# Mutating an antibody Fv against a DUF3718 domain-containing protein

The binder covered a patch of helices and loops, rich in lysine and arginine, on a DUF3718 domain-containing protein from Colwelliaceae.

Target: MKVTYYIVFFVFTYTLLPTPSYAFNISKNICEYIAADDKKRLRKLLKQNRLKLRKLFTHISCNADNMLIFAAKRKTNKVGELLVKKLPKEVLKEHLAETESLSPEIATLIKERIK

Starting Fv: VH: DVQLQESGPSLVKPSQTLSLTCSVTGDTRGVFGWSWIRKFPGNRLEYMGYVSKDGETGYNPSLKSRISITRDTSKNQYYLDLNSVTTEDTATYYCANDDGDYWGQGTLVTVSA VL: DIVLTQSPATLSVTPGNSVSLSCRASQSVLKLLHWYQQKSHESPRLLIKFASTLESGIPSRFSGSGSGTDFTLSINSVETEDFGMYFCQQSLSDPDTFGGGTKLEIK

All structures and binding changes were computed, and none was checked by measurement. Numbering runs sequentially along each chain, not by an antibody scheme. Binder residues carry VH or VL; unprefixed residues are the target's. Each variant was built on, and compared with, the baseline: the best design so far.

## VH F32W, D98L, D99E and VL P95L

VH F32 (CDR-H1) rested against E90, and VL P95 (CDR-L3) grazed R50. In CDR-H3, VH D98 formed salt bridges with R54 and K55, and VH D99 with K55. There was reason to expect much weaker binding from these mutations. No reliable pose emerged, perhaps because leucine could not pair with those positive charges.

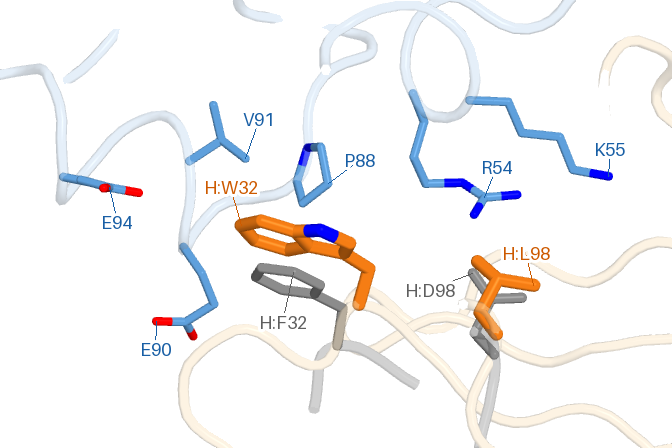
VH F32W and D98L near R54, K55 and E90, with old side chains gray, new ones orange and target residues blue. In every panel, a dashed line is a polar contact in that particular model; some don't hold up in repeat predictions, and the text doesn't count them.

## VL F50T and L92I

VL F50 (CDR-L2) brushed T58 and H59. VL L92 lay against L51 and L56, its backbone hydrogen-bonded to that of K52. In silico, affinity improved, and this variant became the baseline. Isoleucine kept those contacts and threonine made no lasting ones, leaving the gain unexplained.

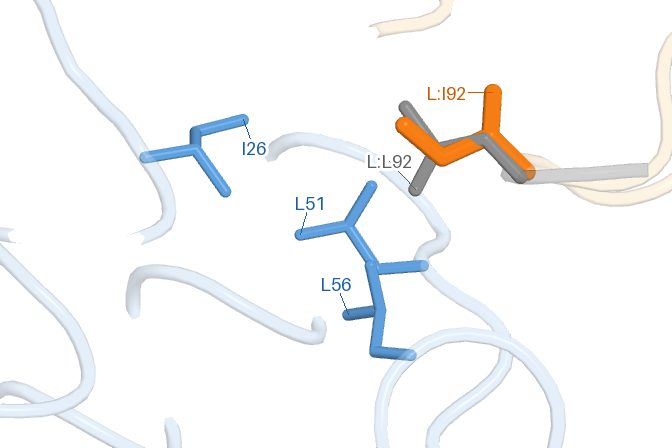
VL L92I beside I26, L51 and L56.

## VH G30I and D98R

The VH G30 backbone hydrogen-bonded to E90, while VH D98 paired with R54. The variant was modelled to associate far less readily than the baseline. It had no dependable pose; arginine probably repelled R54 and K55, and replacing glycine may have strained CDR-H1.

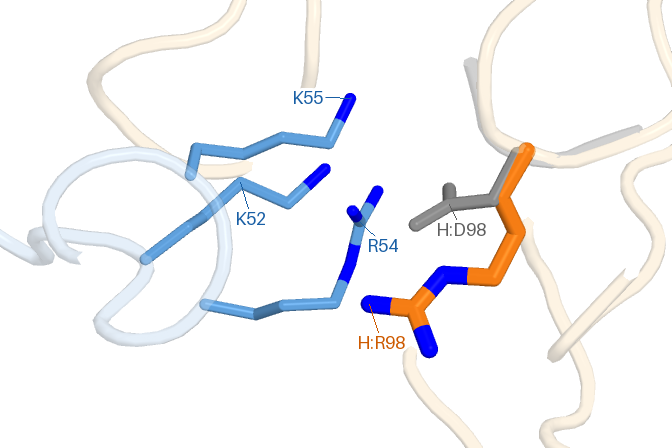
VH D98R overlaid on the earlier pose, near R54 and K55.

## VH V31Q, F32N, D98Y and VL S91R

VH V31 skimmed E90, VH F32 contacted R54, P88 and V91, VH D98 bridged to R54, and VL S91 touched K55. Against the baseline, predicted binding was far inferior. No convincing complex formed. Removing an acid and adding a base plausibly clashed with this positive surface.

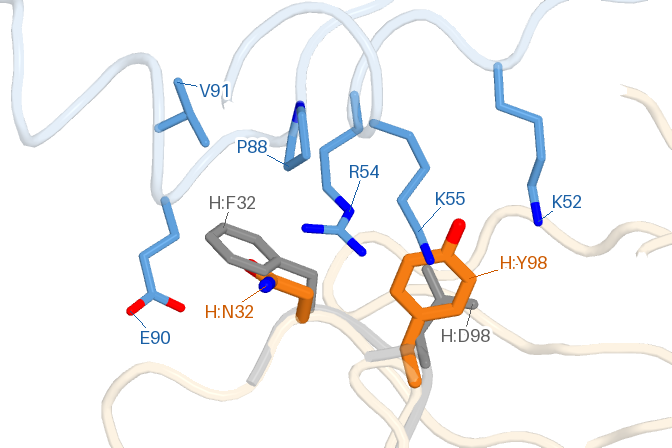
VH D98Y and F32N overlaid on the earlier pose, near R54, K55 and P88.

## VH S52L and D54E

In CDR-H2, VH S52 had no stable contact, while VH D54 hydrogen-bonded to the K89 backbone and paired with R113. I'd call this pair a predicted winner, and it became the baseline. Glutamate preserved those interactions and leucine reached R54, suggesting useful added packing, although several VL contacts also shifted.

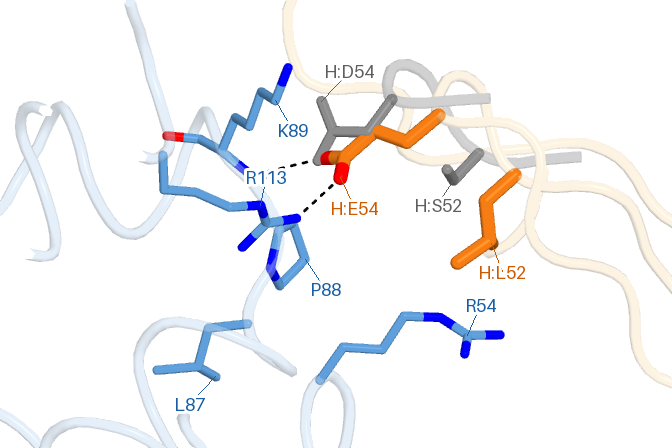
VH D54E and S52L beside R54, K89 and R113.

## VH F32K and VL S93Q, D94Q, D96Q

VH F32 covered P88, E90 and V91. VL S93 hydrogen-bonded to the N49 and R50 backbones, and VL D94 and D96 both paired with K52. These mutations were expected to weaken binding greatly. No pose was trustworthy, possibly because neutral glutamines left K52 without its charged partners.

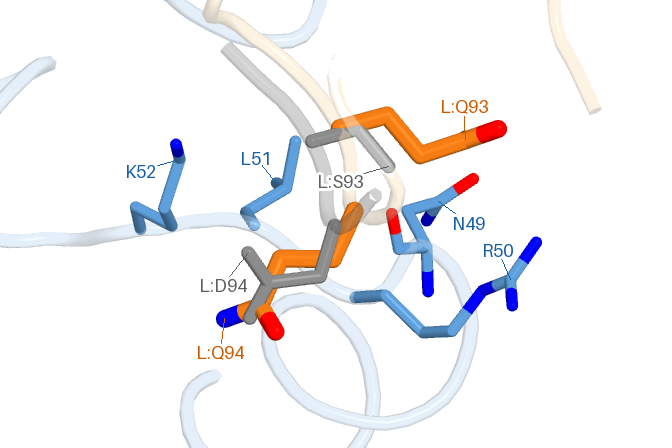
VL D94Q and S93Q overlaid on the earlier pose, near N49, R50 and K52.

## VH Y50D and VL D96F

VH Y50 leaned on R54, and VL D96 formed a salt bridge with K52. Computed affinity declined relative to the baseline. The new aspartate paired with R54, and phenylalanine touched K52 and K55. The new salt bridge apparently did not repay the loss of the old one and the tyrosine ring.

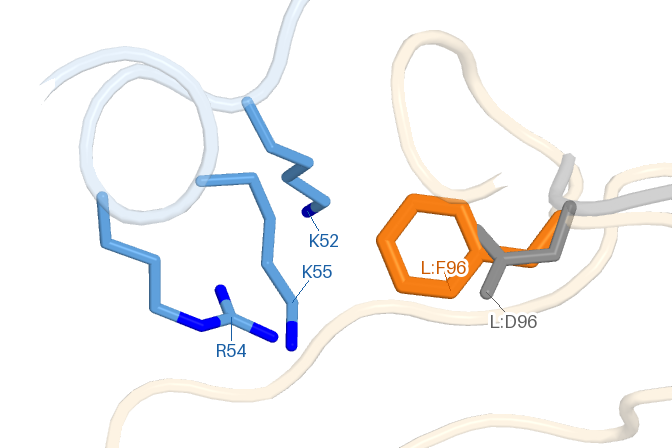
VL D96F beside K52, R54 and K55.

## VH E54D and VL I92F

VH E54 engaged K89 and R113, while VL I92 sat against L51 and L56. The variant was predicted to associate about as readily as the baseline, which was kept. Aspartate held only R113; phenylalanine added I26 but lost the backbone bond to K52. Gains and losses may have cancelled.

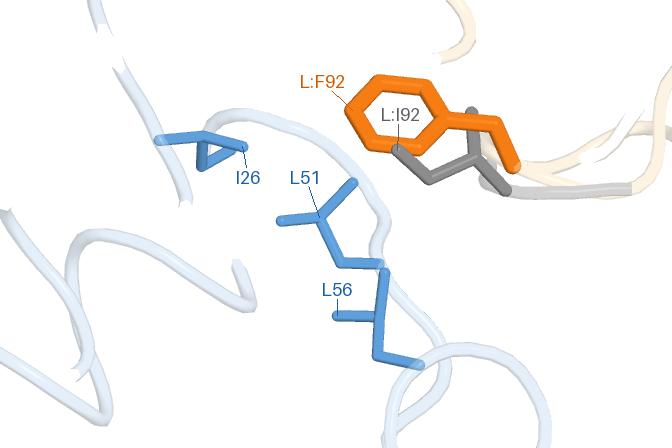
VL I92F beside I26, L51 and L56.

## VH L52W and D98W

VH L52 touched R54, and VH D98 paired with R54 and K55. Modelled binding proved far inferior to the baseline's. Both tryptophans reached R54, with VH W52 also meeting P88 and VH W98 meeting K55, but the salt bridges vanished, as did the one to R113. Bulk seemed a poor substitute for charge.

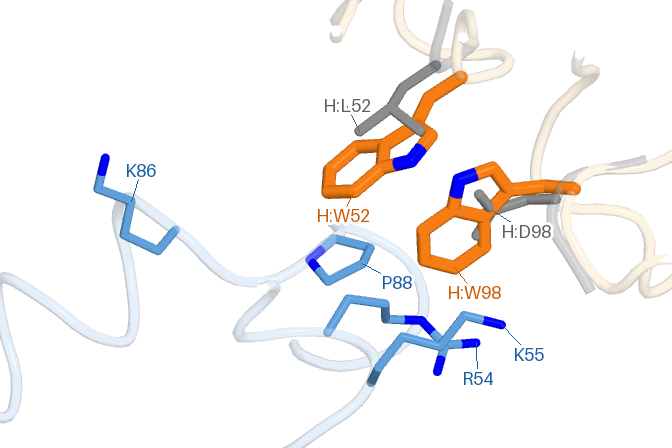
VH D98W and L52W near R54, K55 and P88.

## VH F32I, Y50E, E54Y and VL S93Y

VH F32 covered P88, E90 and V91, VH Y50 met R54, VH E54 held K89 and R113, and VL S93 bonded to N49 and R50. I'd call this set a predicted loser. Isoleucine only grazed R54, glutamate paired with it, and the tyrosines met E90 (VH) and N49 and L51 (VL). Despite further new salt bridges, lost ring packing and weakened CDR-H3 contacts with K55 probably cost more.

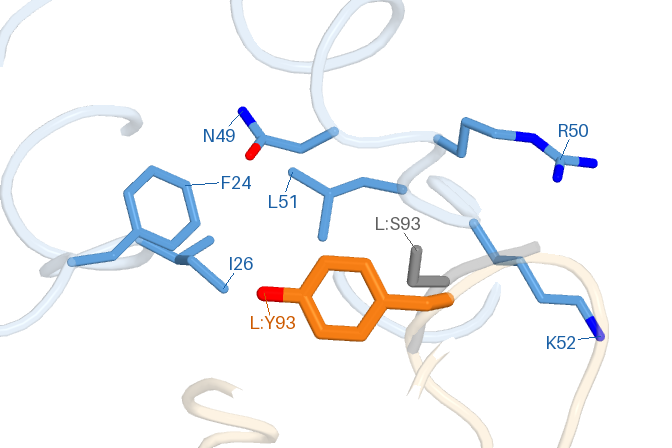
VL S93Y beside N49, R50 and L51.

## VH D98W and VL D96Q

Between them, these aspartates paired with K52, R54 and K55. There were grounds to expect much weaker binding. The Fv adopted a different pose, with tryptophan against N25, K28 and N29, and glutamine bonded to F24 and N25. The two acids had probably helped fix its position.

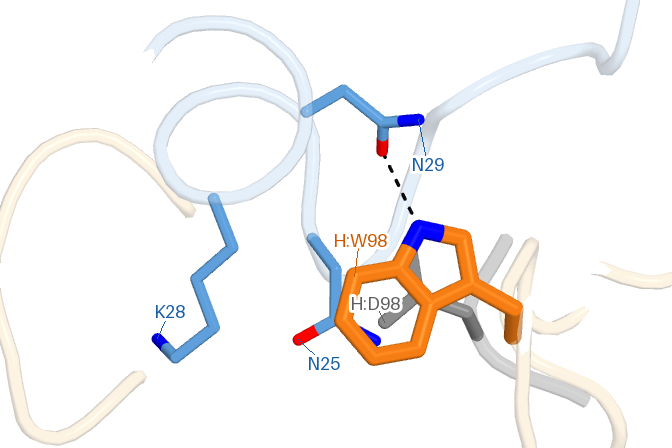
VH D98W near N25, K28 and N29, with the old binder overlaid on the new pose.

## VL I92A and P95M

VL I92 contacted L51 and L56, whereas VL P95 just brushed R50. In silico, affinity fell far below the baseline's. No credible pose remained. Alanine was likely too small to cover the leucines, and losing proline may have loosened CDR-L3.

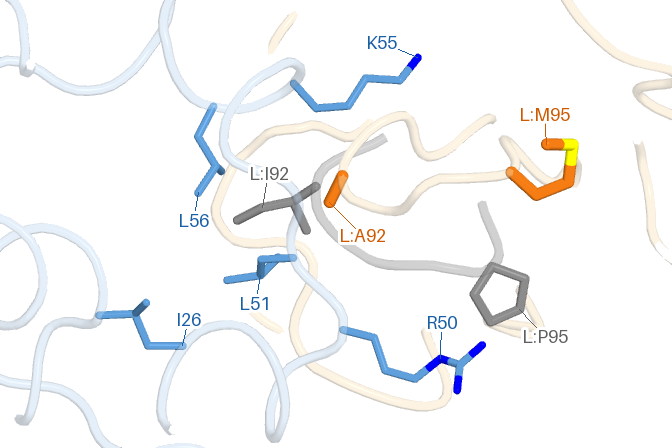
VL I92A and P95M near R50, L51 and L56.

## VH L52A and VL L32Y

VH L52 rested on R54, and VL L32 (CDR-L1) nestled against K55, L56 and H59. The variant was computed to associate much less readily. It found no reliable pose. Since a small serine had been tolerated at VH 52, crowding by tyrosine was the likelier cause, though it was not tested alone.

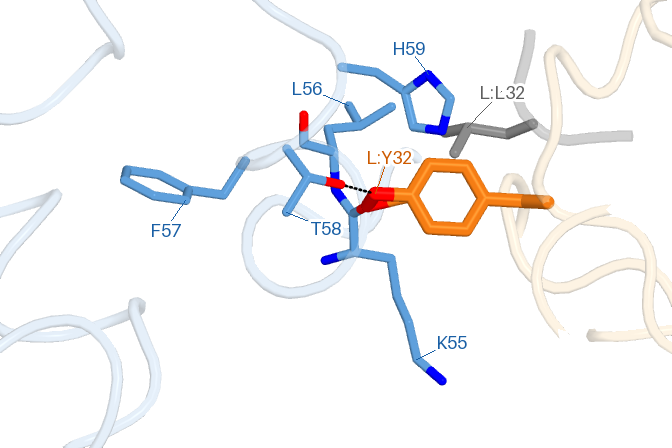
VL L32Y beside K55, L56 and H59.

## VH F32Y, G58F and VL S91D, S93A

VH F32 covered P88, E90 and V91, while VH G58 had no persistent contact. VL S91 touched K52 and K55, and VL S93 hydrogen-bonded to N49 and R50. Predicted binding was superior, making this the baseline. Tyrosine spanned R54, P88 and E90, and aspartate added a salt bridge to K55. Either could have helped; alanine gave up serine's hydrogen bonds, and VH F58 found no steady partner.

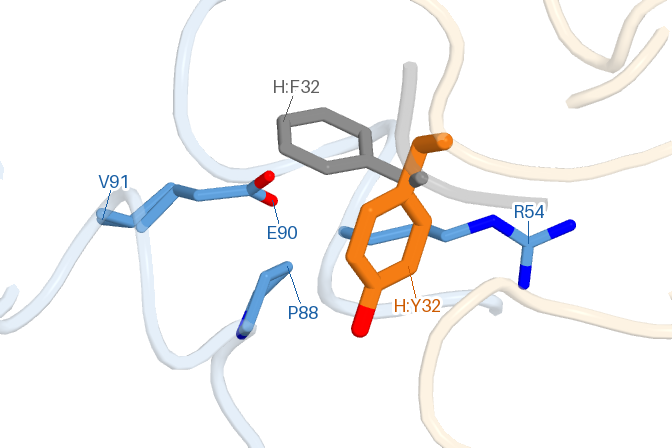
VH F32Y beside R54, P88 and E90.

## VH E54D, D98H and VL D91G, A93D

VH E54 held K89 and R113, VH D98 paired with R54 and K55, VL D91 also paired with K55, and VL A93 lightly touched N49 through K52. I'd call these mutations a heavy predicted loss. No pose was dependable, plausibly because K55 lost two acidic partners at once.

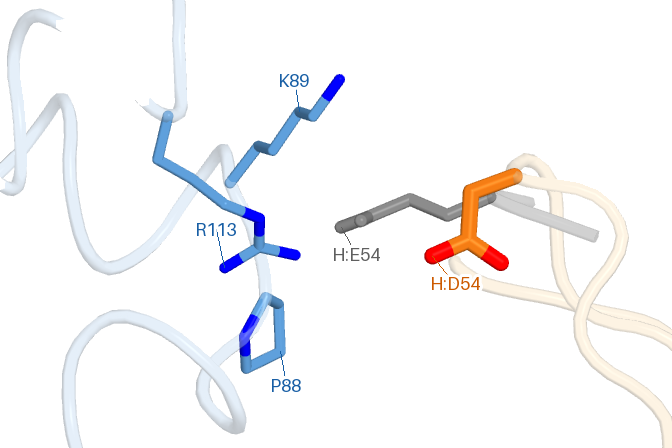
VH E54D overlaid on the earlier pose, near P88, K89 and R113.

## VH Y32I and L52H

VH Y32 lay across R54, P88 and E90, and VH L52 also touched R54. Binding was expected to become far weaker. Isoleucine merely skimmed R54, histidine made no lasting contact, and the R113 salt bridge disappeared. Packing around R54 appeared to support the neighbouring polar contacts.

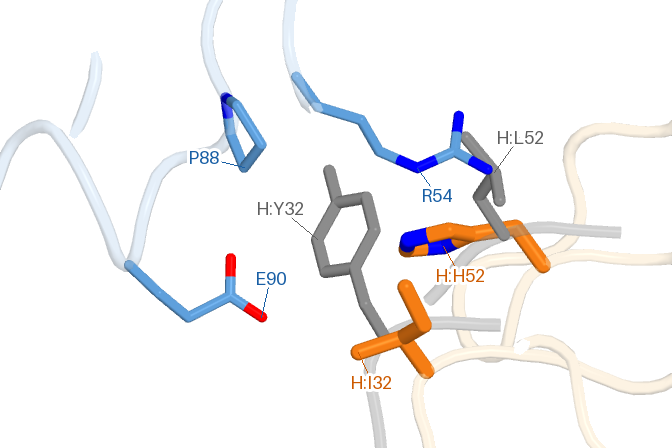
VH Y32I and L52H near R54, P88 and E90.

## The final design and what the target wants

The best design carried VH F32Y, S52L, D54E and G58F with VL F50T, S91D, L92I and S93A. Its interface was confidently modelled, and it was predicted to bind far better than the starting Fv.

Final Fv: VH: DVQLQESGPSLVKPSQTLSLTCSVTGDTRGVYGWSWIRKFPGNRLEYMGYVLKEGETFYNPSLKSRISITRDTSKNQYYLDLNSVTTEDTATYYCANDDGDYWGQGTLVTVSA VL: DIVLTQSPATLSVTPGNSVSLSCRASQSVLKLLHWYQQKSHESPRLLIKTASTLESGIPSRFSGSGSGTDFTLSINSVETEDFGMYFCQQDIADPDTFGGGTKLEIK

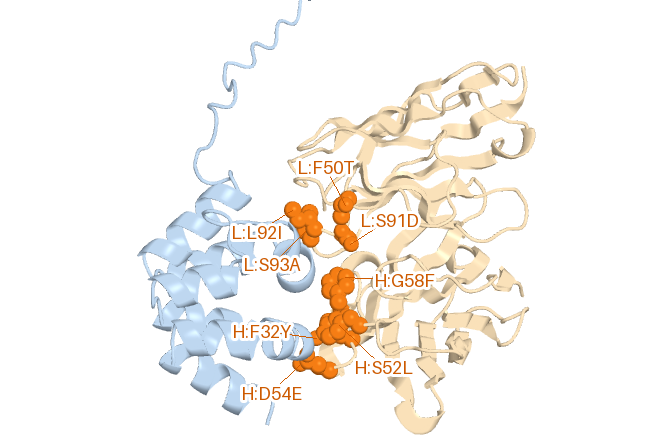
The final complex, with the target pale blue, the binder pale orange and side chains that differ from the start as orange spheres.

The predictions favored acids facing the target's basic residues: VH D98 for R54 and K55, VH D99 and VL D91 for K55, VL D94 and D96 for K52, and VH E54 for R113. Every variant that replaced VH D98 fared far worse, though each carried other mutations too.

They also favored well-fitted packing: tyrosine or phenylalanine at VH 32 over P88 and E90, VH Y50 and L52 against R54, a sizeable hydrophobic side chain at VL 92 over L51 and L56, and leucine at VL 32 beside K55.

The modelling argued against adding positive charge near K55, trading the central acids for bulk, shrinking VL 92, or giving up the VH Y50 ring for another salt bridge.